Designing an antibody Fv against a HicB family antitoxin

The target was a bacterial antitoxin of the HicB family, from a type II toxin-antitoxin system, possibly a single domain of it: MNLIIEIEQEEDGRWIAEVPDIPGALAYGHTREEAIARVKALSLRVIAERMENGEAVPEMNDVFSVTA

The starting binder was an antibody Fv, made of a VH and a VL chain: VH: EVQLVESGGGLVQPGGSLRLSCAASGFYFGTSEIHWVRQAPGKGLEWVASIIPVAGTSYYADSVKGRFTISADTSKNTAYLQMNSLRAEDTAVYYCARFNYQRVGGKYVPPSYWGQGTLVTVSS VL: DIQMTQSPSSLSASVGDRVTITCRASQDIYDHLAWYQQKPGKAPKLLIYSASSLQSGVPSRFSGSRSGTDFTLTISSLQPEDFATYYCQQDDYESEVATFGQGTKVEIK

Predicted structure:
Amino acid sequence: MNLIIEIEQEEDGRWIAEVPDIPGALAYGHTREEAIARVKALSLRVIAERMENGEAVPEMNDVFSVTA
Amino acid sequence: EVQLVESGGGLVQPGGSLRLSCAASGFYFGTSEIHWVRQAPGKGLEWVASIIPVAGTSYYADSVKGRFTISADTSKNTAYLQMNSLRAEDTAVYYCARFNYQRVGGKYVPPSYWGQGTLVTVSS
Amino acid sequence: DIQMTQSPSSLSASVGDRVTITCRASQDIYDHLAWYQQKPGKAPKLLIYSASSLQSGVPSRFSGSRSGTDFTLTISSLQPEDFATYYCQQDDYESEVATFGQGTKVEIK
């Protein structure tokens, strides 16, 4: 799984980060690192909510392994 | 398609409590910005509170801090406004609204969806 | 918190008139401003977002502009269906707070 983060700095110095493959995963930060961390956290919350609701989350297929 | 349906309004005495519900359908609830906005009779729009359901982070106008609590249940696609210690000035139509901030062509685009409102009357 | 000062509070105009409504933010909000139309008994309807972008389905006689912290909604040729109250709204996604101006009631003479 490789989720792409798009990031840029706005004219006021704020940073905006987005994960296009995750619905609504967009966050601001005062630094580049803060915006990235926030959008990662939001994306993981969306993924967790989808799993708890019984939705398939193919982005996570290779993250866990189940032993027999 | 996209729907926001408020419920739970009514008549309540000062100092009382009331819980409003906002049932959502037709869109992705978890990352939506869900807002409560109220309008007193003959007055303008006043923002009350907001939540992003999957984040659980909530924000409040100063006029309601400590008295109102916004919450969301993602399994039911429903947001709530718990209103305590109600005052006459809380009398208003309460709207549930959804704002999605996204970036298109270098500008954000907030799709704006509103319910029809539910009336809360606070009087003796 | 950001405050939005909207003017005028009301105006009367004739069909065909050019109408201008202004909104001033208490601090720089860049282009994070929306304009809404509200008719009696109805929920607000989005007209303009990002200061100047026209929402889908809104007539082209509506336009928005920005000069610093001053924002303007213009109706180039007022129509009978434009009788309504108009609100500006600040929306700073980072803060998840939405602040409205006090509104401008447009009455047709």

The site on the target spanned a helical face (R38, L42, R45, V46, E49, N53), strands (E6, E8, E10, R14, I16, E18, L26, Y28) and loops (E11, D12, P23, G24). Nothing was measured experimentally; all structures and binding effects are computational predictions. Residues are numbered sequentially along each chain, not by an antibody scheme, and binder residues are marked VH or VL. Each variant was built on the best design so far, the parent, and compared with it.

The first variant, VL Y30S + E94D, left predicted binding about where it was. Neither it nor the starting design settled into a reliable pose, so the changes in CDR-L1 and CDR-L3 could not be read through contacts. The starting design remained the parent.

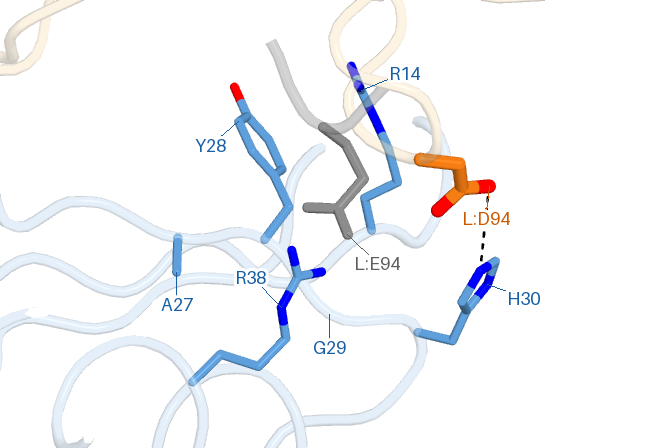
VL E94D near target R14, Y28, H30 and R38, with the old side chain in gray, the new one in orange and target residues in blue. The close-ups each come from a single predicted structure, whose polar contacts are dashed; the description keeps to bonds found in a majority of the models.

Next to the parent, VH T31P + A55E was predicted to bind better. A well-defined pose now emerged. VH P31, in CDR-H1, rested against target G24, L42 and V46, while VH E55, in CDR-H2, lay against target L42 and R45. Proline's nonpolar ring suits such a hydrophobic patch and may also have stiffened the loop, though this variant could not separate the two changes. Both were carried forward.

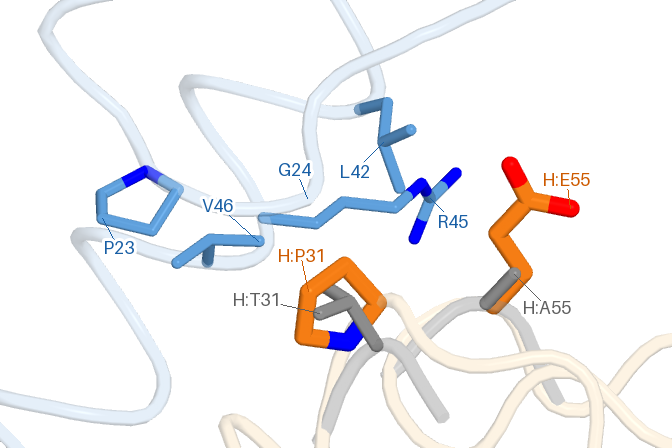
VH T31P + A55E beside target G24, L42, R45 and V46.

VH E55A + S58A looked like neither a better nor a worse binder in the model. Alanine at VH 55 still touched target R45 but no longer reached L42, and VH 58 made no lasting contact in either form. Elsewhere, VH R103 gained a salt bridge to target E18. The glutamate seemed dispensable, which pointed to VH P31 as the likelier source of the earlier gain. The parent was kept.

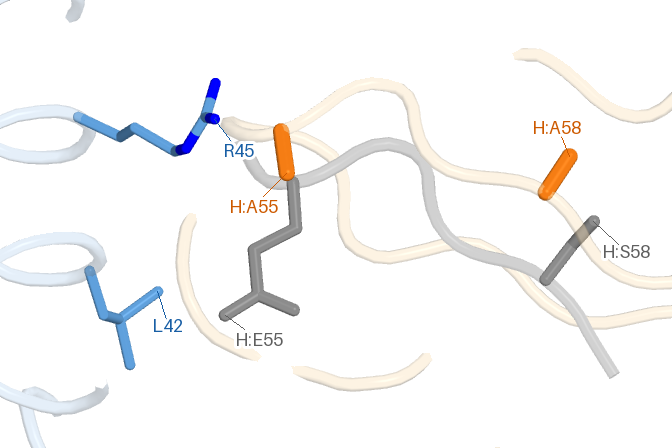
VH E55A + S58A with target L42 and R45.

I'd call VH I52A + R103F with VL E94R a heavy loss for predicted binding. No reliable pose remained. In the parent, VH I52 only grazed target L42, but VH R103, in CDR-H3, lay against target E8 and I16 and formed salt bridges with E8 and E10. VL E94 touched target R14 and hydrogen-bonded to H30. Removing a positive charge from an acidic patch and adding one beside a target arginine could both have hurt. The variant was dropped.

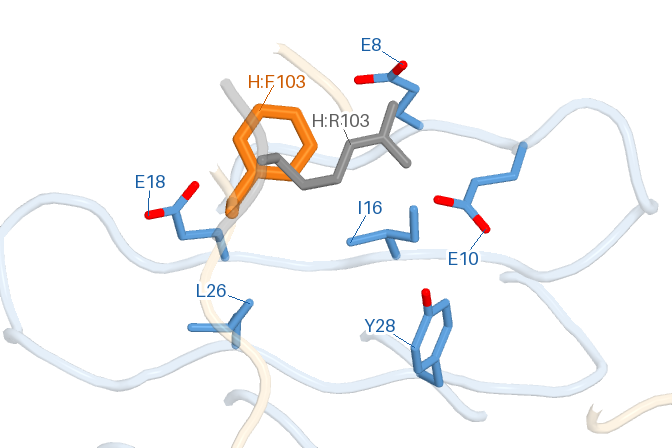
VH R103F among target E8, E10, I16 and E18.

With VH Y108W + VL D92Y, computed binding was essentially unchanged. VH Y108 had leaned on target Y28, whereas tryptophan covered target I16, E18 and L26. VL 92 traded its salt bridge to target R14 for simple packing. VL Y93 moved its hydrogen bond from target R14 to H30, and VL E94 stopped packing there. Extra hydrophobic cover may have offset the lost charge pair. The parent stayed.

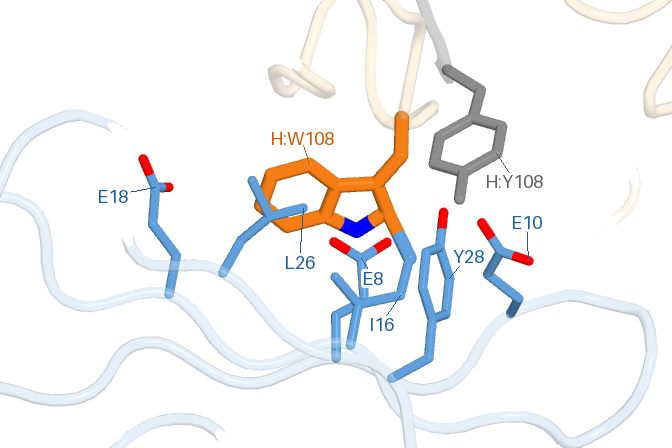
VH Y108W over target I16, E18, L26 and Y28.

VH P31T + V54I with VL E94S was predicted to bind worse than the parent. The pose became uncertain. This variant removed the proline from the hydrophobic patch, enlarged VH V54 where it sat against target R45, V46 and E49, and replaced the glutamate beside target R14 and H30. The result fitted a role for the proline without isolating it, and nothing was kept.

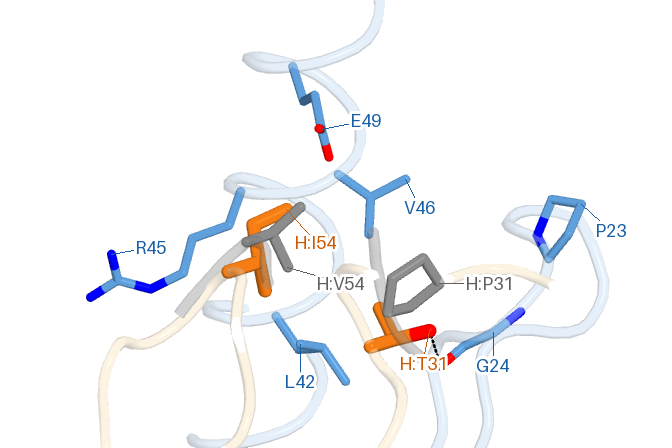
VH V54I + P31T facing target G24, L42, R45, V46 and E49.

VL E94D alone looked about as good as the parent in the prediction. The shorter acid kept the hydrogen bond to target H30, left R14 and formed a salt bridge with R38, but also came close to the like-charged target E34. VL Y93 lost its hydrogen bond to target R14. These gains and costs plausibly cancelled, and the parent was retained.

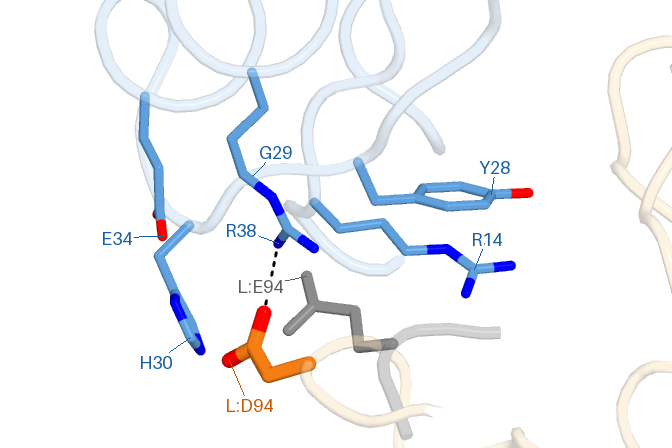
VL E94D among target R14, H30, E34 and R38.

I'd rate VH V54K + Y108L a large setback for modelled binding. Again there was no dependable pose. Lysine put a long, charged side chain where valine had fitted against the helix, near target R45, and leucine removed the aromatic ring that had met target Y28. Either could have been responsible, and both were discarded.

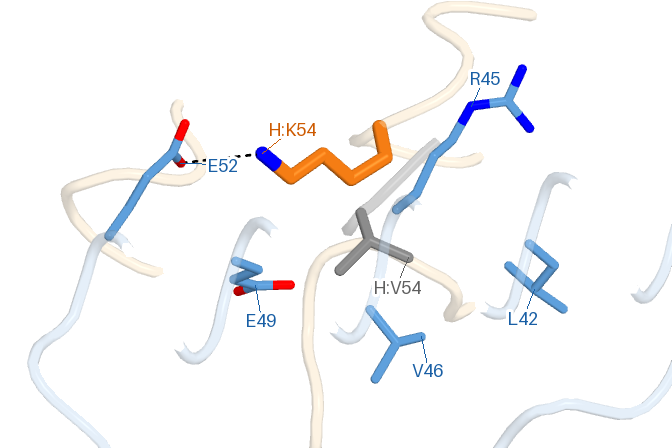
VH V54K beside target R45, V46 and E49.

VH Y101L + VL D31A brought an improvement in predicted binding. In CDR-H3, VH Y101 had only brushed target L26, whereas leucine packed against target Y28. In CDR-L1, VL D31 had sat near the like-charged target E11, which alanine just grazed. VH Y108 gained contact with target E8, while VL Y93 lost its hold on target R14 and Y28. Better nonpolar fit and relief of repulsion were both plausible causes. This variant became the parent.

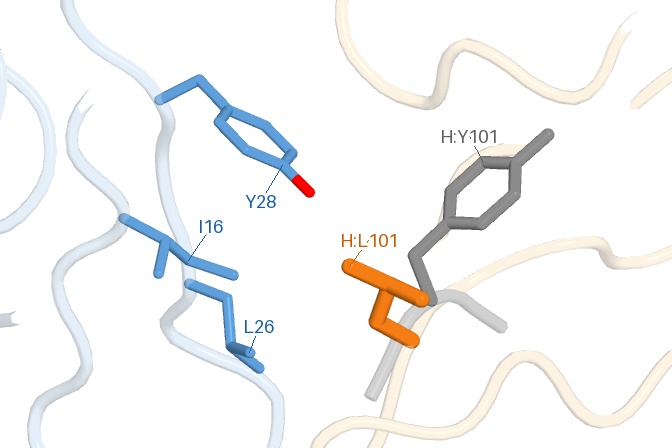
VH Y101L near target I16, L26 and Y28.

Against this parent, VL Y30F was predicted to bind equally well. Either ring packed against target D12, suggesting that the hydroxyl added little. VL Y93 picked up contact with target Y28, and VL E94 with target H30, without evident benefit. The change was not adopted.

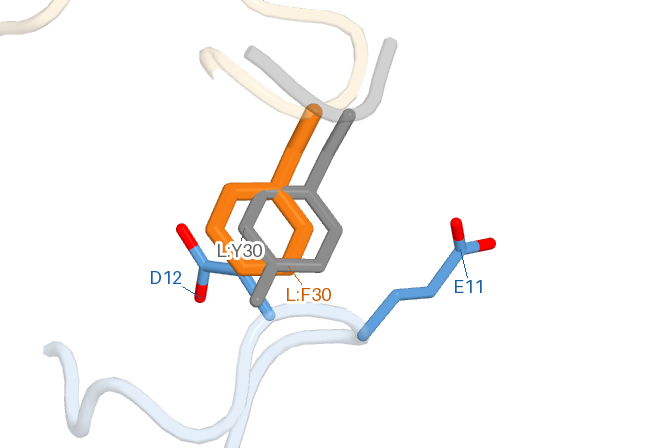
VL Y30F beside target E11 and D12.

VL Y30F + E94D + E96L looked like a better binder than the parent in the model. VL F30 stayed against target D12. VL E94 had formed salt bridges with target R14 and R38; aspartate kept only the latter and still packed on target Y28. VL D92 also lost its salt bridge to target R14, and VL 96 had no persistent contact before or after. The contacts did not explain the gain. The first two changes had each been neutral alone, E94D on an earlier parent, so E96L or the combination may have mattered. All three were carried forward.

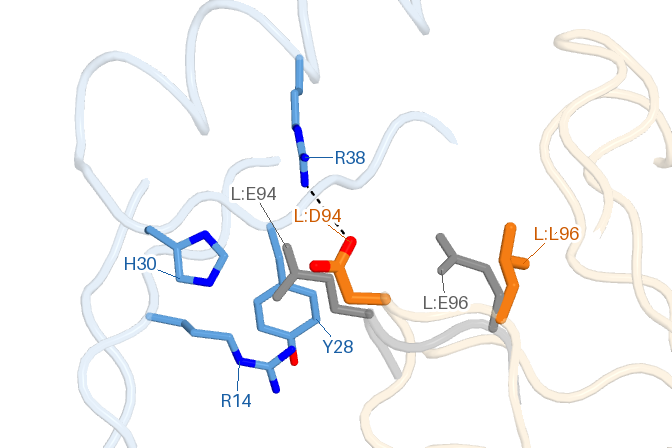
VL E94D + E96L with target R14, Y28, H30 and R38.

I'd call VH Y108R + VL D92G a major loss for expected binding. VH Y108 had packed on target I16 and L26 and hydrogen-bonded to E18; arginine exchanged all that for a salt bridge to target E8. VL 92 lost its backbone hydrogen bond to target R14, perhaps because glycine loosened the loop, and VL D94 let go of target Y28 and R38. A new salt bridge from VH R103 to target E18 and packing of VL Y93 on target R14 and H30 did not compensate. The parent was kept.

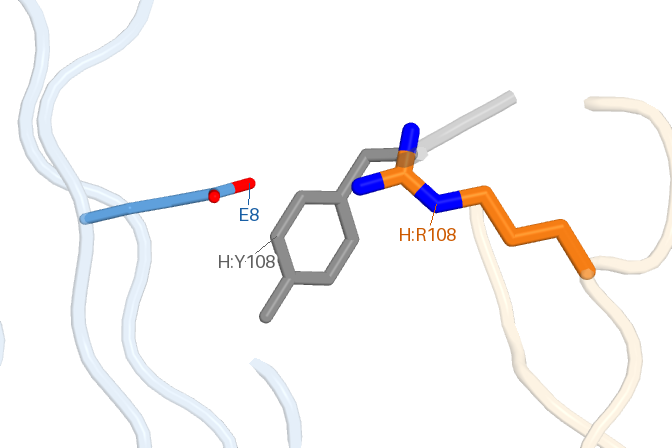
VH Y108R near target E8, with the old binder laid onto the new pose.

VH V54I + L101Y produced a steep decline in computed binding. The pose was no longer reliable. Tyrosine displaced the leucine that had packed on target Y28, and isoleucine added bulk against target R45, V46 and E49. Every variant that enlarged VH 54 had lost its pose, hinting at a tight fit, though each carried other changes too. Neither change was kept.

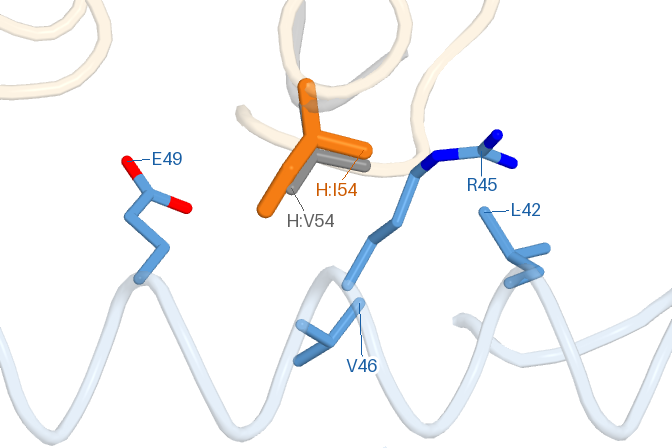
VH V54I against target R45, V46 and E49.

Next to the parent, VH Y28H + R103F with VL Y93W was predicted to bind far worse. VH 28 still touched target P23. VH R103 had only skimmed target E6, E8 and E18, while phenylalanine packed on target I16. VL 93 went from grazing target Y28 to covering R14, Y28, G29 and H30. The pose shifted, however: VH Y108 lost target L26 and its hydrogen bond to E18, and VL H32 came off target D12. The bulky new rings may have gained contacts at the expense of more useful ones. The variant was set aside.

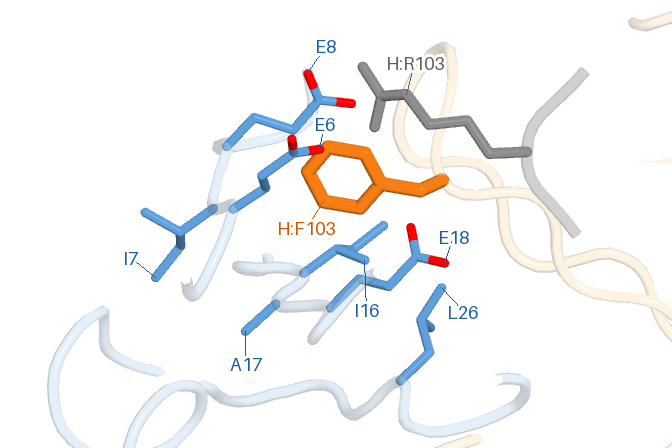
VH R103F near target E6, E8, I16 and E18.

VH P111K looked like a stronger binder than the parent in the prediction. Neither residue at this CDR-H3 position made steady contact with the target, so the contacts offered no explanation. An effect on loop shape or overall charge was possible. The change was kept.

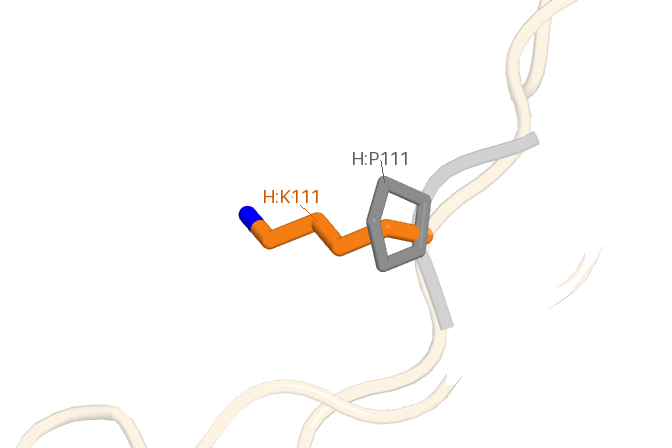
VH P111K, with no target residue close enough to be drawn.

That variant was the best design overall, predicted to bind far better than the start and with a confidently modelled interface. It carried VH T31P + A55E + Y101L + P111K and VL Y30F + D31A + E94D + E96L: VH: EVQLVESGGGLVQPGGSLRLSCAASGFYFGPSEIHWVRQAPGKGLEWVASIIPVEGTSYYADSVKGRFTISADTSKNTAYLQMNSLRAEDTAVYYCARFNLQRVGGKYVPKSYWGQGTLVTVSS VL: DIQMTQSPSSLSASVGDRVTITCRASQDIFAHLAWYQQKPGKAPKLLIYSASSLQSGVPSRFSGSRSGTDFTLTISSLQPEDFATYYCQQDDYDSLVATFGQGTKVEIK

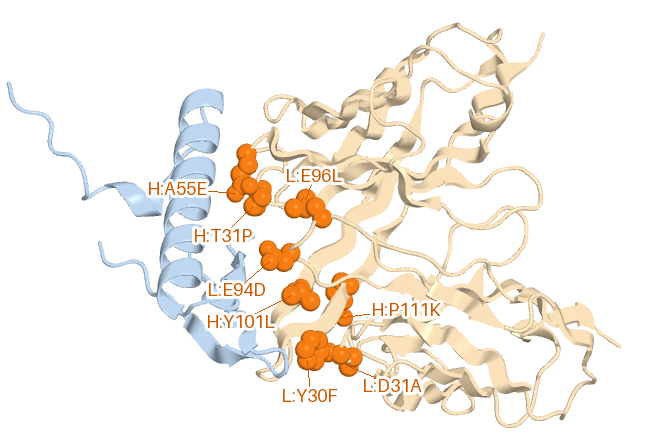
The whole final complex, with the target in pale blue, the binder in pale orange and side chains that differ from the start as orange spheres.

Along the target's helix, the predictions favored compact nonpolar side chains: VH P31 on target G24, L42 and V46, and VH V54 on target R45, V46 and E49. VH 55 tolerated glutamate or alanine. VH Y28 on target P23 and framework VH T74, hydrogen-bonded to target E49, completed that side.

Across the strands, they favored leucine at VH 101 against target L26 and Y28, and an aromatic residue at VH 108, where tyrosine covered target E8, I16 and L26 and hydrogen-bonded to E18. VH R103 supplied a positive charge for target E6 and E8. On the light chain, they favored either acid at VL 94 near target R38 and either phenylalanine or tyrosine at VL 30 against target D12. VL H32 hydrogen-bonded to target D12, and VL D92 held target R14 through a backbone hydrogen bond. VL L96 and VH K111 belonged to the favored design without steadily touching the target.

The predictions argued against larger residues at VH 54, phenylalanine at VH 103, nonaromatic residues at VH 108, glycine at VL 92, loss of the acid at VL 94, and an acid at VL 31 beside target E11. These cautions came from combined changes, so none was established on its own.